User: At the heart of this site is a serine, the one that carries the phosphopantetheine arm in acyl carrier proteins. The target is an acyl carrier protein from Alistipes, perhaps only one domain of it, and the binder is a 75-residue minibinder.

Target sequence: MFSKEQTVEKLTELLAGEFEVDAAEIAPESSLKDTFGLDSLDLVDVVVLIHQNFGIKLQGPDFAGIKTFGEFCNLIIAKLDEPKA

Starting binder sequence: NPLEPATEEDRRVFEEHQDRMFNRLKDYYRRVYGVEDEEEFDRELREYVYDLMKYIVPPYMPDEETRRRLLRALQ

Folding the sequences together gives this model.
């Protein structure tokens, strides 16, 4: 499994590549909507990208209250620490 | 009227995106776990994608008018 730092690095690479954003512009305080230019359809792409790369099956409620890249990373890190069903 | 259906274009965009996401996940399961075409699995995976999109898409739409149209389509 990736360390927390490796997970953040992997997420940075995945999102930067998927949405063509300069990785240097991505920080924990970065707004997912503003920094990545995401609309709501793009967020579905993110969920699927995570599934493909980490095997994590995110649900809609998991995104409640998540606005920044750092918060998103924490969600993924927490999901990686959970037993999978 | 907040209950009026979304435009045909809004529904088409949603459904095309749903199909695209389903195909990406199906390909993943085929490649990684060797899952073959199976009606029950495919139906469950489509339901997952639909439920995910139904929850995510409306709150994050770029404008209120489009959000309302999609919410009506999902009713």

What surrounds that serine?

Reply: It is S40 of the target. Near it are acidic residues (D39, D42, D45), a basic one (K33) and a greasy strip formed by L41, L43, V44, V47, V48 and F63. H51, Q52, K57 and L58 lie further out. The starting binder covers this surface with its helices 1 and 2 and the loop after them. The structures and verdicts discussed here are all a prediction model's opinion of the interface; none is a laboratory measurement.

User: Take the double mutant L to F at position 52 and P to D at position 62. In the parent, L52 on helix 2 touches the target's V47 and Q59, while P62, in the loop, has no lasting contact. Would swapping the parent for this mutant improve the hit?

Reply: Yes, an improvement is predicted, and this mutant becomes the parent. F52 now reaches the target's L43, V44, V47 and F63, and D62 forms a salt bridge with the target's K33. An acid facing a lysine is a sensible match, and a larger ring can cover more greasy surface. The whole pose also shifts, though, and the two mutations came together, so neither can claim the gain.

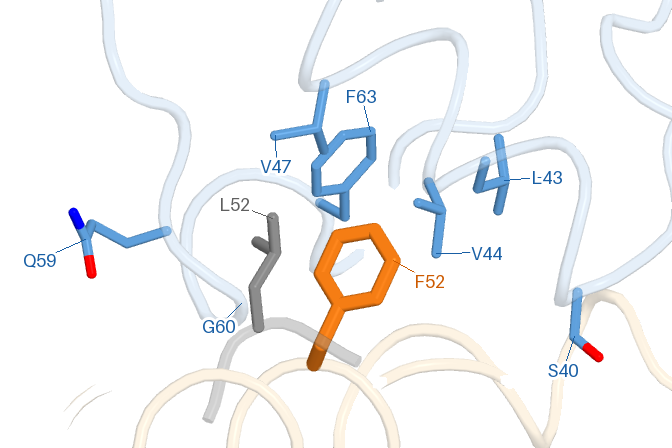
L52F on the binder, with the old side chain in gray, the new one in orange and target residues including L43, V44, V47 and F63 in blue. Only one of the repeated predictions is pictured each time, with dashes for its possible hydrogen bonds; the text goes by what most predictions agree on, which may be fewer bonds.

User: Next is Y to F at position 60, in the loop. The parent's Y60 lies against the target's K33, L38, S40 and L43, and its backbone hydrogen-bonds with the backbone of S40. Does losing the hydroxyl sacrifice binding strength?

Reply: No, predicted strength is about the same, and the parent stays. F60 touches the target's L32, K33 and L43 and keeps the backbone pairing with S40. The aromatic ring remains, which probably matters more here than the hydroxyl.

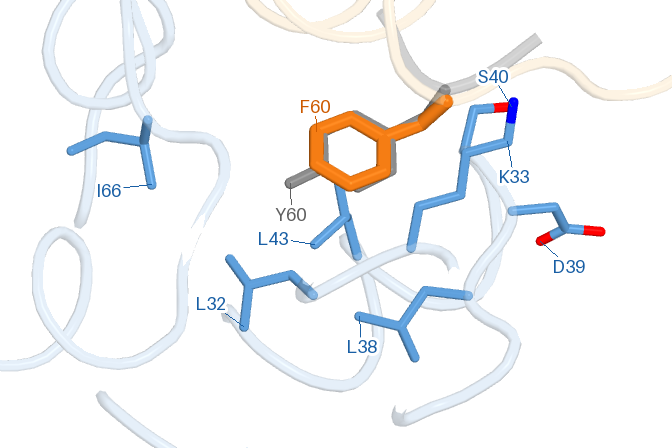
Y60F on the binder, near the target's K33, S40 and L43.

User: Now R to H at position 20, on helix 1. R20 touches only the target's L41. Does this mutant weaken or strengthen the association with the target?

Reply: It does neither, according to the prediction, so the parent is unchanged. H20 rests against the same L41. With a single contact that both side chains can make, there is probably little to win or lose.

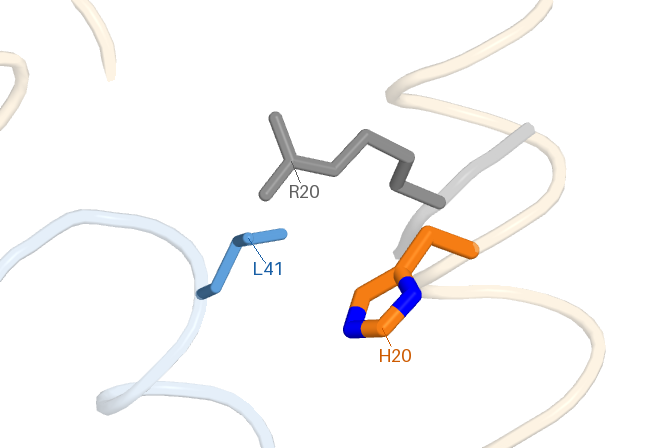
R20H on the binder, beside the target's L41.

User: What about R to H at position 24, also on helix 1? R24 lies along the target's L41 and V44 and makes salt bridges with D42 and D45. Would this be a better hit than the parent?

Reply: No, it's predicted to be a lateral change, and the parent stays. H24 still touches the target's V44 and hydrogen-bonds to D45, but its contacts with L41 and D42 are gone. Histidine can remain a polar partner for D45, which may be enough to hold the ranking level.

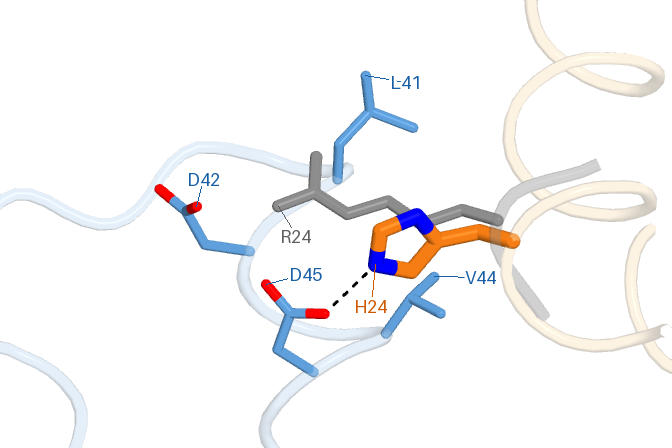
R24H on the binder, near the target's L41, D42, V44 and D45.

User: Then a double mutant, Y to K at position 28 and I to K at position 56. Y28, on helix 1, hydrogen-bonds to the target's D45 and touches V48. I56, on helix 2, sits against L43 and F63. Is binding strength sacrificed?

Reply: Yes, the model expects weaker binding, and the parent stays. K28 gains a salt bridge with the target's D45 and still touches V48. K56 loses L43 and F63 and touches S40 instead. Placing a charge where a greasy side chain met greasy residues is a likely cost, but the mutations weren't separated, so that is only a suspicion.

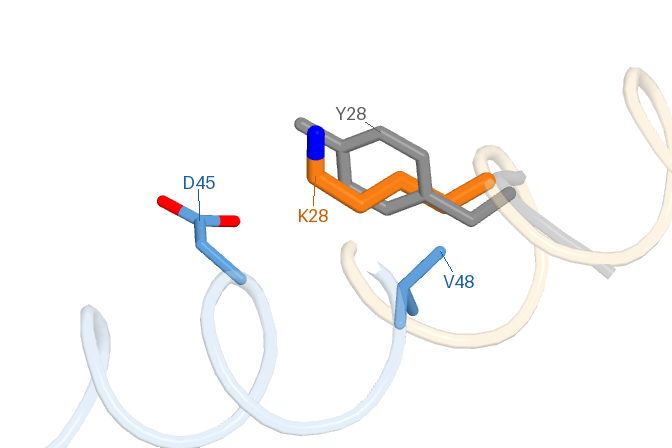
Y28K on the binder, near the target's D45 and V48.

User: Another pair on helix 2: Y to F at position 48 and V to A at position 57. Y48 touches the target's K57 and Q59, and its side chain hydrogen-bonds to the backbone of L58. V57 only grazes S40. Does the mutant bind more weakly or more strongly?

Reply: More weakly, by the prediction, so the parent is kept. F48 touches the target's L58 and Q59 but has lost both K57 and the hydrogen bond. A57 grazes S40 much as V57 did. Phenylalanine has no hydroxyl to replace that bond, which may explain the drop, though the pair was only judged together.

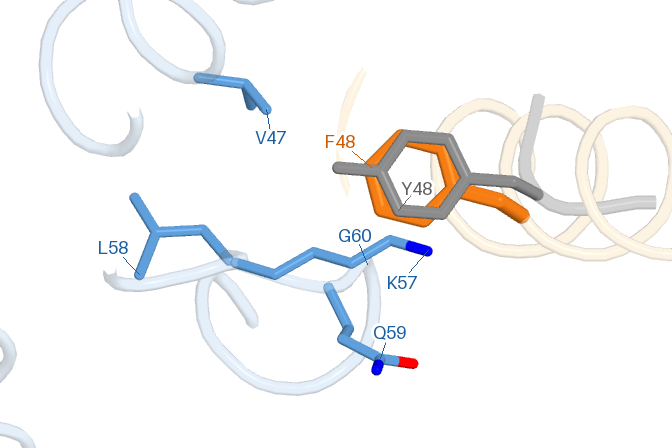
Y48F on the binder, near the target's K57, L58 and Q59.

User: Back to the loop, with Y to K at position 60. The parent still has Y60 against the target's K33, L38, S40 and L43, paired through its backbone with S40. Would lysine improve the hit?

Reply: No, a setback is predicted, and the parent stays. K60 keeps only a hydrogen bond from its own backbone to the target's K33, and the salt bridge between the binder's D62 and K33 disappears too. A positive side chain close to a target lysine, in place of an aromatic ring, is a plausible reason.

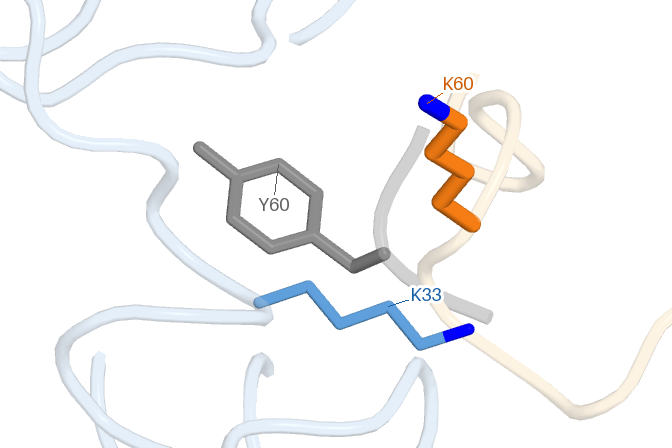
Y60K, with the old binder laid onto the new pose, near the target's K33.

User: Consider L to Y at position 25, on helix 1, where L25 touches the target's V44. Does the bulkier side chain cost binding strength?

Reply: No, strength is predicted to hold steady, with no gain either, and the parent stays. Y25 reaches the target's V44, V47 and V48. Meanwhile the binder's F52 lets go of L43 and V44 and touches Q59 and G60 instead. New contacts in one place may simply be offset by losses in the other.

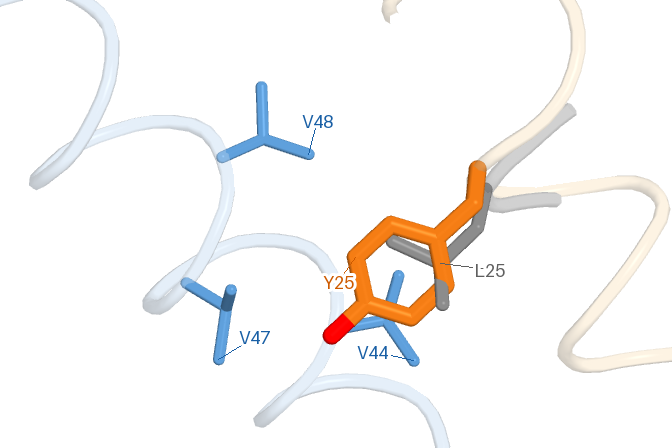
L25Y on the binder, near the target's V44, V47 and V48.

User: Position 60 again, this time Y to R. The same Y60 contacts with the target's K33, L38, S40 and L43 are at stake. Does arginine weaken or strengthen the association?

Reply: It weakens it, the model predicts, and the parent is kept. R60 has no lasting contact with the target, and the backbone pairing with S40 is gone. As with lysine, a positive charge seems a poor substitute for the ring beside K33.

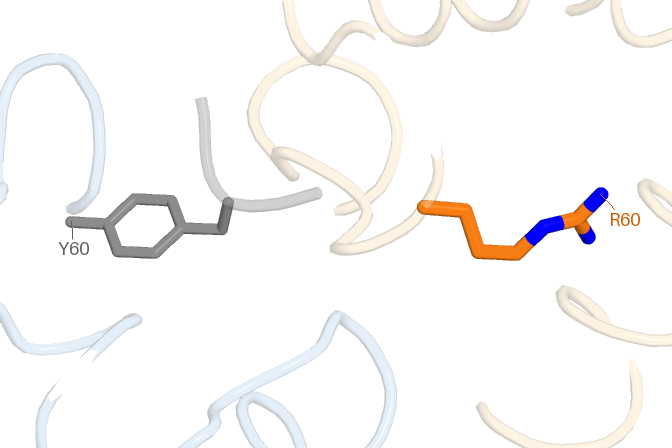
Y60R, with the old binder laid onto the new pose; no target residue lies close enough to be drawn.

User: On helix 1, try Y to E at position 28. Y28 hydrogen-bonds to the target's D45 and touches V48. Is this mutant a better hit than the parent?

Reply: Yes, it is predicted to be an improvement, and it becomes the parent. E28 touches the target's V48, H51 and Q52 and hydrogen-bonds to H51, while the bond to D45 is given up. An acidic side chain plausibly suits a histidine better than it would suit the aspartate.

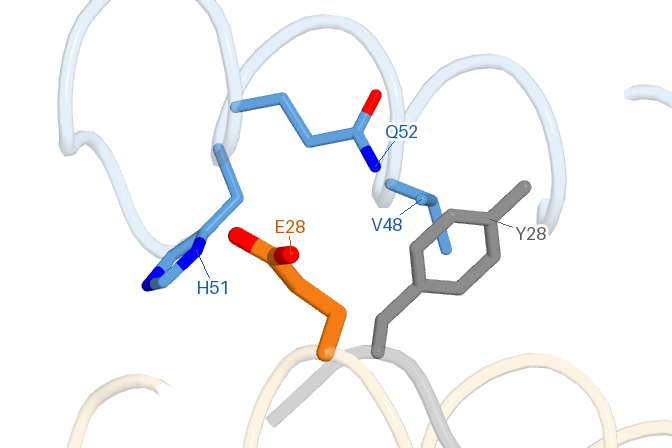
Y28E, with the old binder laid onto the new pose, near the target's V48, H51 and Q52.

User: From that parent, R to K at position 24 together with E to N at position 28. R24 touches the target's L41 and V44 and forms a salt bridge with D45. E28 touches V48, H51 and Q52 and hydrogen-bonds to H51. Is strength sacrificed?

Reply: Yes, some predicted strength is lost, and the parent stays. K24 keeps every one of R24's contacts. N28 touches the target's V48 and hydrogen-bonds to both H51 and Q52. On contacts alone this looks like a fair trade, so they don't explain the drop. Losing E28's negative charge may contribute, but the two mutations can't be told apart.

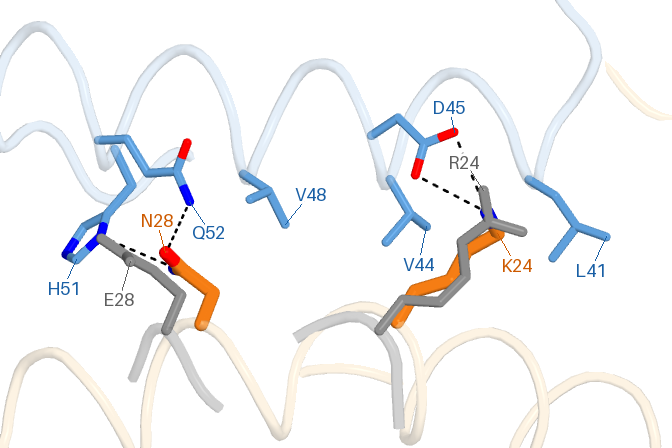
R24K and E28N on the binder, near the target's D45, V48, H51 and Q52.

User: Next, Y to F at position 29 and A to V at position 73. Y29, on helix 1, touches the target's H51 and K57. A73, on helix 3, touches nothing on the target. Does the association weaken or strengthen?

Reply: It strengthens, by the prediction, and this mutant is the new parent. Yet F29 touches only the target's K57, and V73 is as far from the target as A73 was. The contacts don't account for the gain, and nothing shows which mutation brings it.

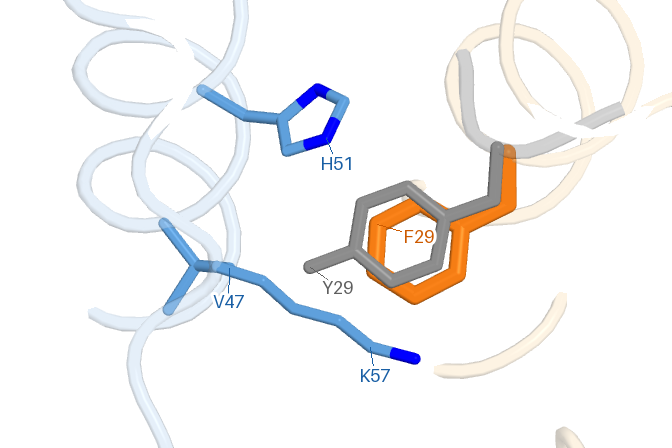
Y29F on the binder, near the target's H51 and K57.

User: Now R to E at position 24 and L to S at position 25. R24 touches the target's L41, V44 and D45, with a salt bridge to D45, and L25 sits against V44 and V47. Would this improve the hit?

Reply: No, the model predicts a severe setback, and the parent stays. It can't place this mutant on the target with any certainty, so there are no new contacts to read. Glutamate would set a negative charge against the target's D45, and serine offers little to greasy valines. Either could hurt, and the pair doesn't say which does.

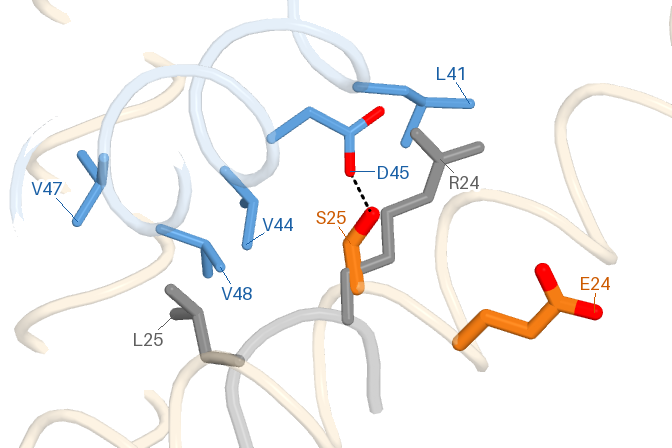
R24E and L25S on the binder, near the target's V44, D45 and V47.

User: Another pair: F to H at position 29 and F to E at position 52. F29 touches the target's K57, and F52 covers L43, V44, V47 and F63. Does this sacrifice binding strength?

Reply: Yes, a large loss is predicted, and the parent stays. Again the model finds no placement it trusts, so new contacts can't be described. A charged glutamate facing four greasy target residues is the likelier culprit, though the mutations were made together.

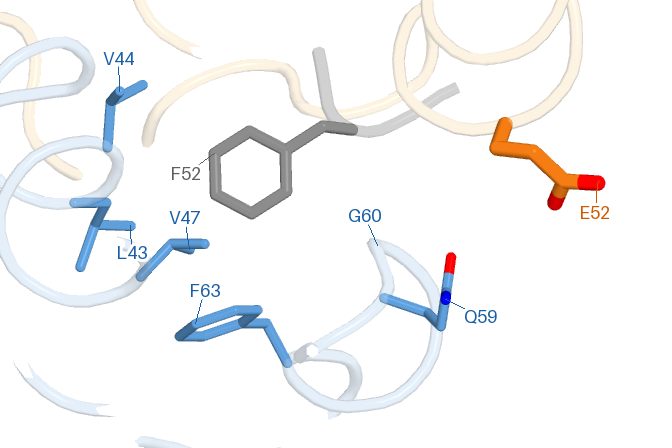
F52E, laid onto the earlier design's pose, near the target's L43, V44, V47 and F63.

User: What if only position 52 changes, from F to L? That restores the starting residue, at the expense of a ring that touches the target's L43, V44, V47 and F63. Is the association weaker or stronger?

Reply: Stronger, the model predicts, and this mutant becomes the parent. L52 itself touches less, only the target's V47 and F63. Its neighbours on the binder gain, however: L25 reaches V48, F29 reaches H51 and Y48 reaches L58. A smaller side chain may let them settle closer. It also shows that the earlier gain with F52 and D62 wasn't proof that phenylalanine was best.

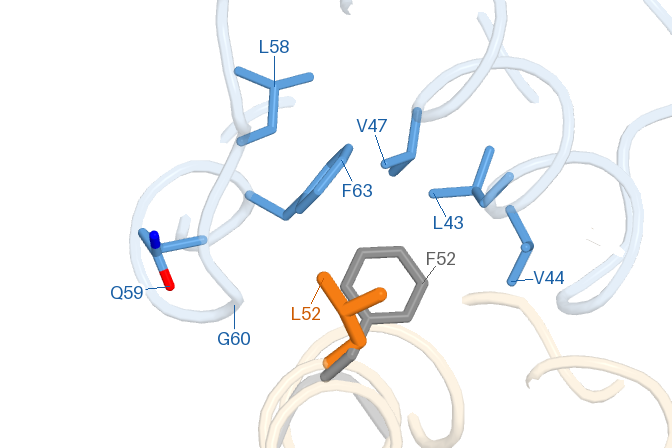
F52L on the binder, near the target's L43, V44, V47 and F63.

User: Combine R to H at position 24 with D to L at position 62. R24 touches the target's L41 and D45, forms a salt bridge with D45 and hydrogen-bonds to the backbone of L41. D62 has its salt bridge with K33. Is the mutant a better hit?

Reply: No, it's a predicted setback, and the parent stays. H24 touches the target's L41 and hydrogen-bonds to D45. L62 lies against K33, L38 and D39, with a hydrogen bond from its own backbone to D39. R24H alone ranked level in an earlier parent, so losing the D62 salt bridge is a reasonable suspect, but not a proven one.

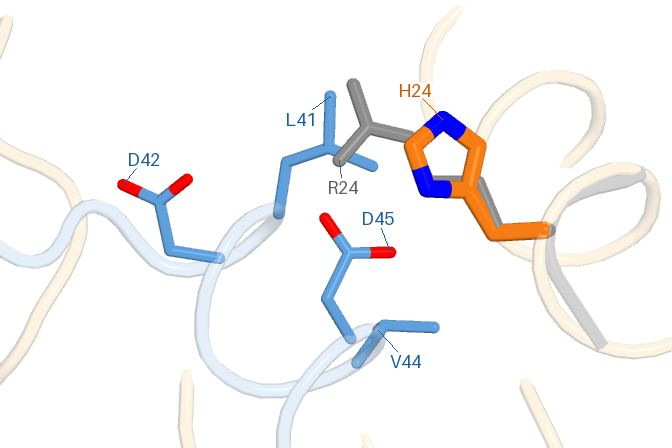
R24H on the binder, near the target's L41, V44 and D45.

User: And T to L at position 66, on helix 3, where T66 makes no lasting contact with the target? Does it cost strength?

Reply: Yes, a great deal by the prediction, so the parent stands. L66 doesn't touch the target either, but contacts elsewhere rearrange. The binder's F14, H17 and Q18 now meet the target's L41, while R20 and R24 lose it and M21 loses S40. Why a residue away from the interface does this isn't clear from the contacts.

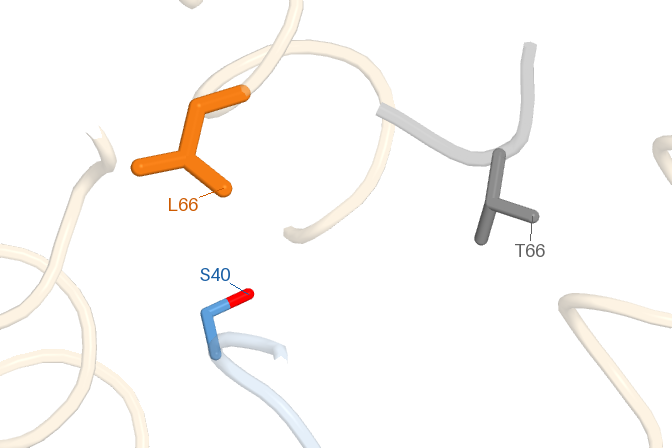
T66L, with the old binder laid onto the new pose, near the target's S40.

User: Which design is best overall, then?

Reply: The mutant that returned position 52 to leucine. It differs from the start by Y28E, Y29F, P62D and A73V, and is predicted to be far better than the start, with a confidently modelled interface. Whether it binds in reality is unknown.

Best design sequence: NPLEPATEEDRRVFEEHQDRMFNRLKDEFRRVYGVEDEEEFDRELREYVYDLMKYIVPPYMDDEETRRRLLRVLQ

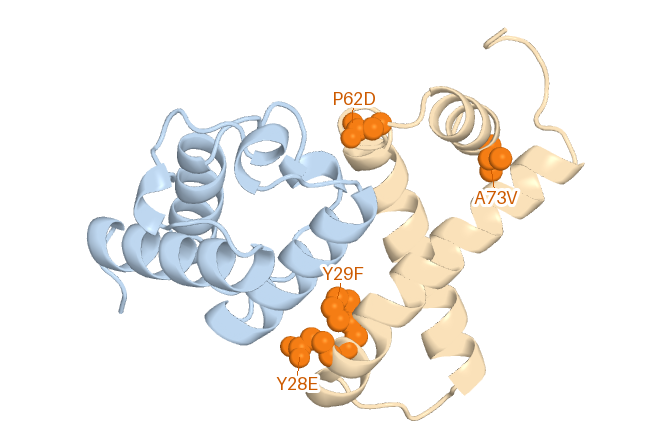
The whole complex, with the target in pale blue, the binder in pale orange and the side chains that differ from the start as orange spheres.

User: So what does this target want from a binder?

Reply: The predictions favor matching each patch of the target in kind. Against the greasy strip of L43, V44, V47, V48 and F63, they favor uncharged, greasy side chains at binder positions 25, 52 and 56. Leucine beats phenylalanine at 52, and tyrosine does as well as leucine at 25. Serine at 25 and charges at 52 or 56 appear only in losing pairs, so they are best avoided but not individually condemned.

Beside the target's D45, position 24 suits a basic or polar side chain: arginine serves well, histidine alone ranks level, and glutamate belongs to a pair that fails badly. Facing H51, glutamate at position 28 is favored over tyrosine; lysine and asparagine there lost only in company. Near K33, aspartate at 62 makes a fitting salt bridge, though it was never tested alone.

Around K33, S40 and L43, position 60 needs an aromatic ring, with or without the hydroxyl, and both lysine and arginine are predicted to hurt. Tyrosine at 48 is worth keeping for its bond to the backbone of L58, with the caution that its loss was tested only alongside V57A. Lastly, leave T66 alone: a position can matter a great deal without touching the target.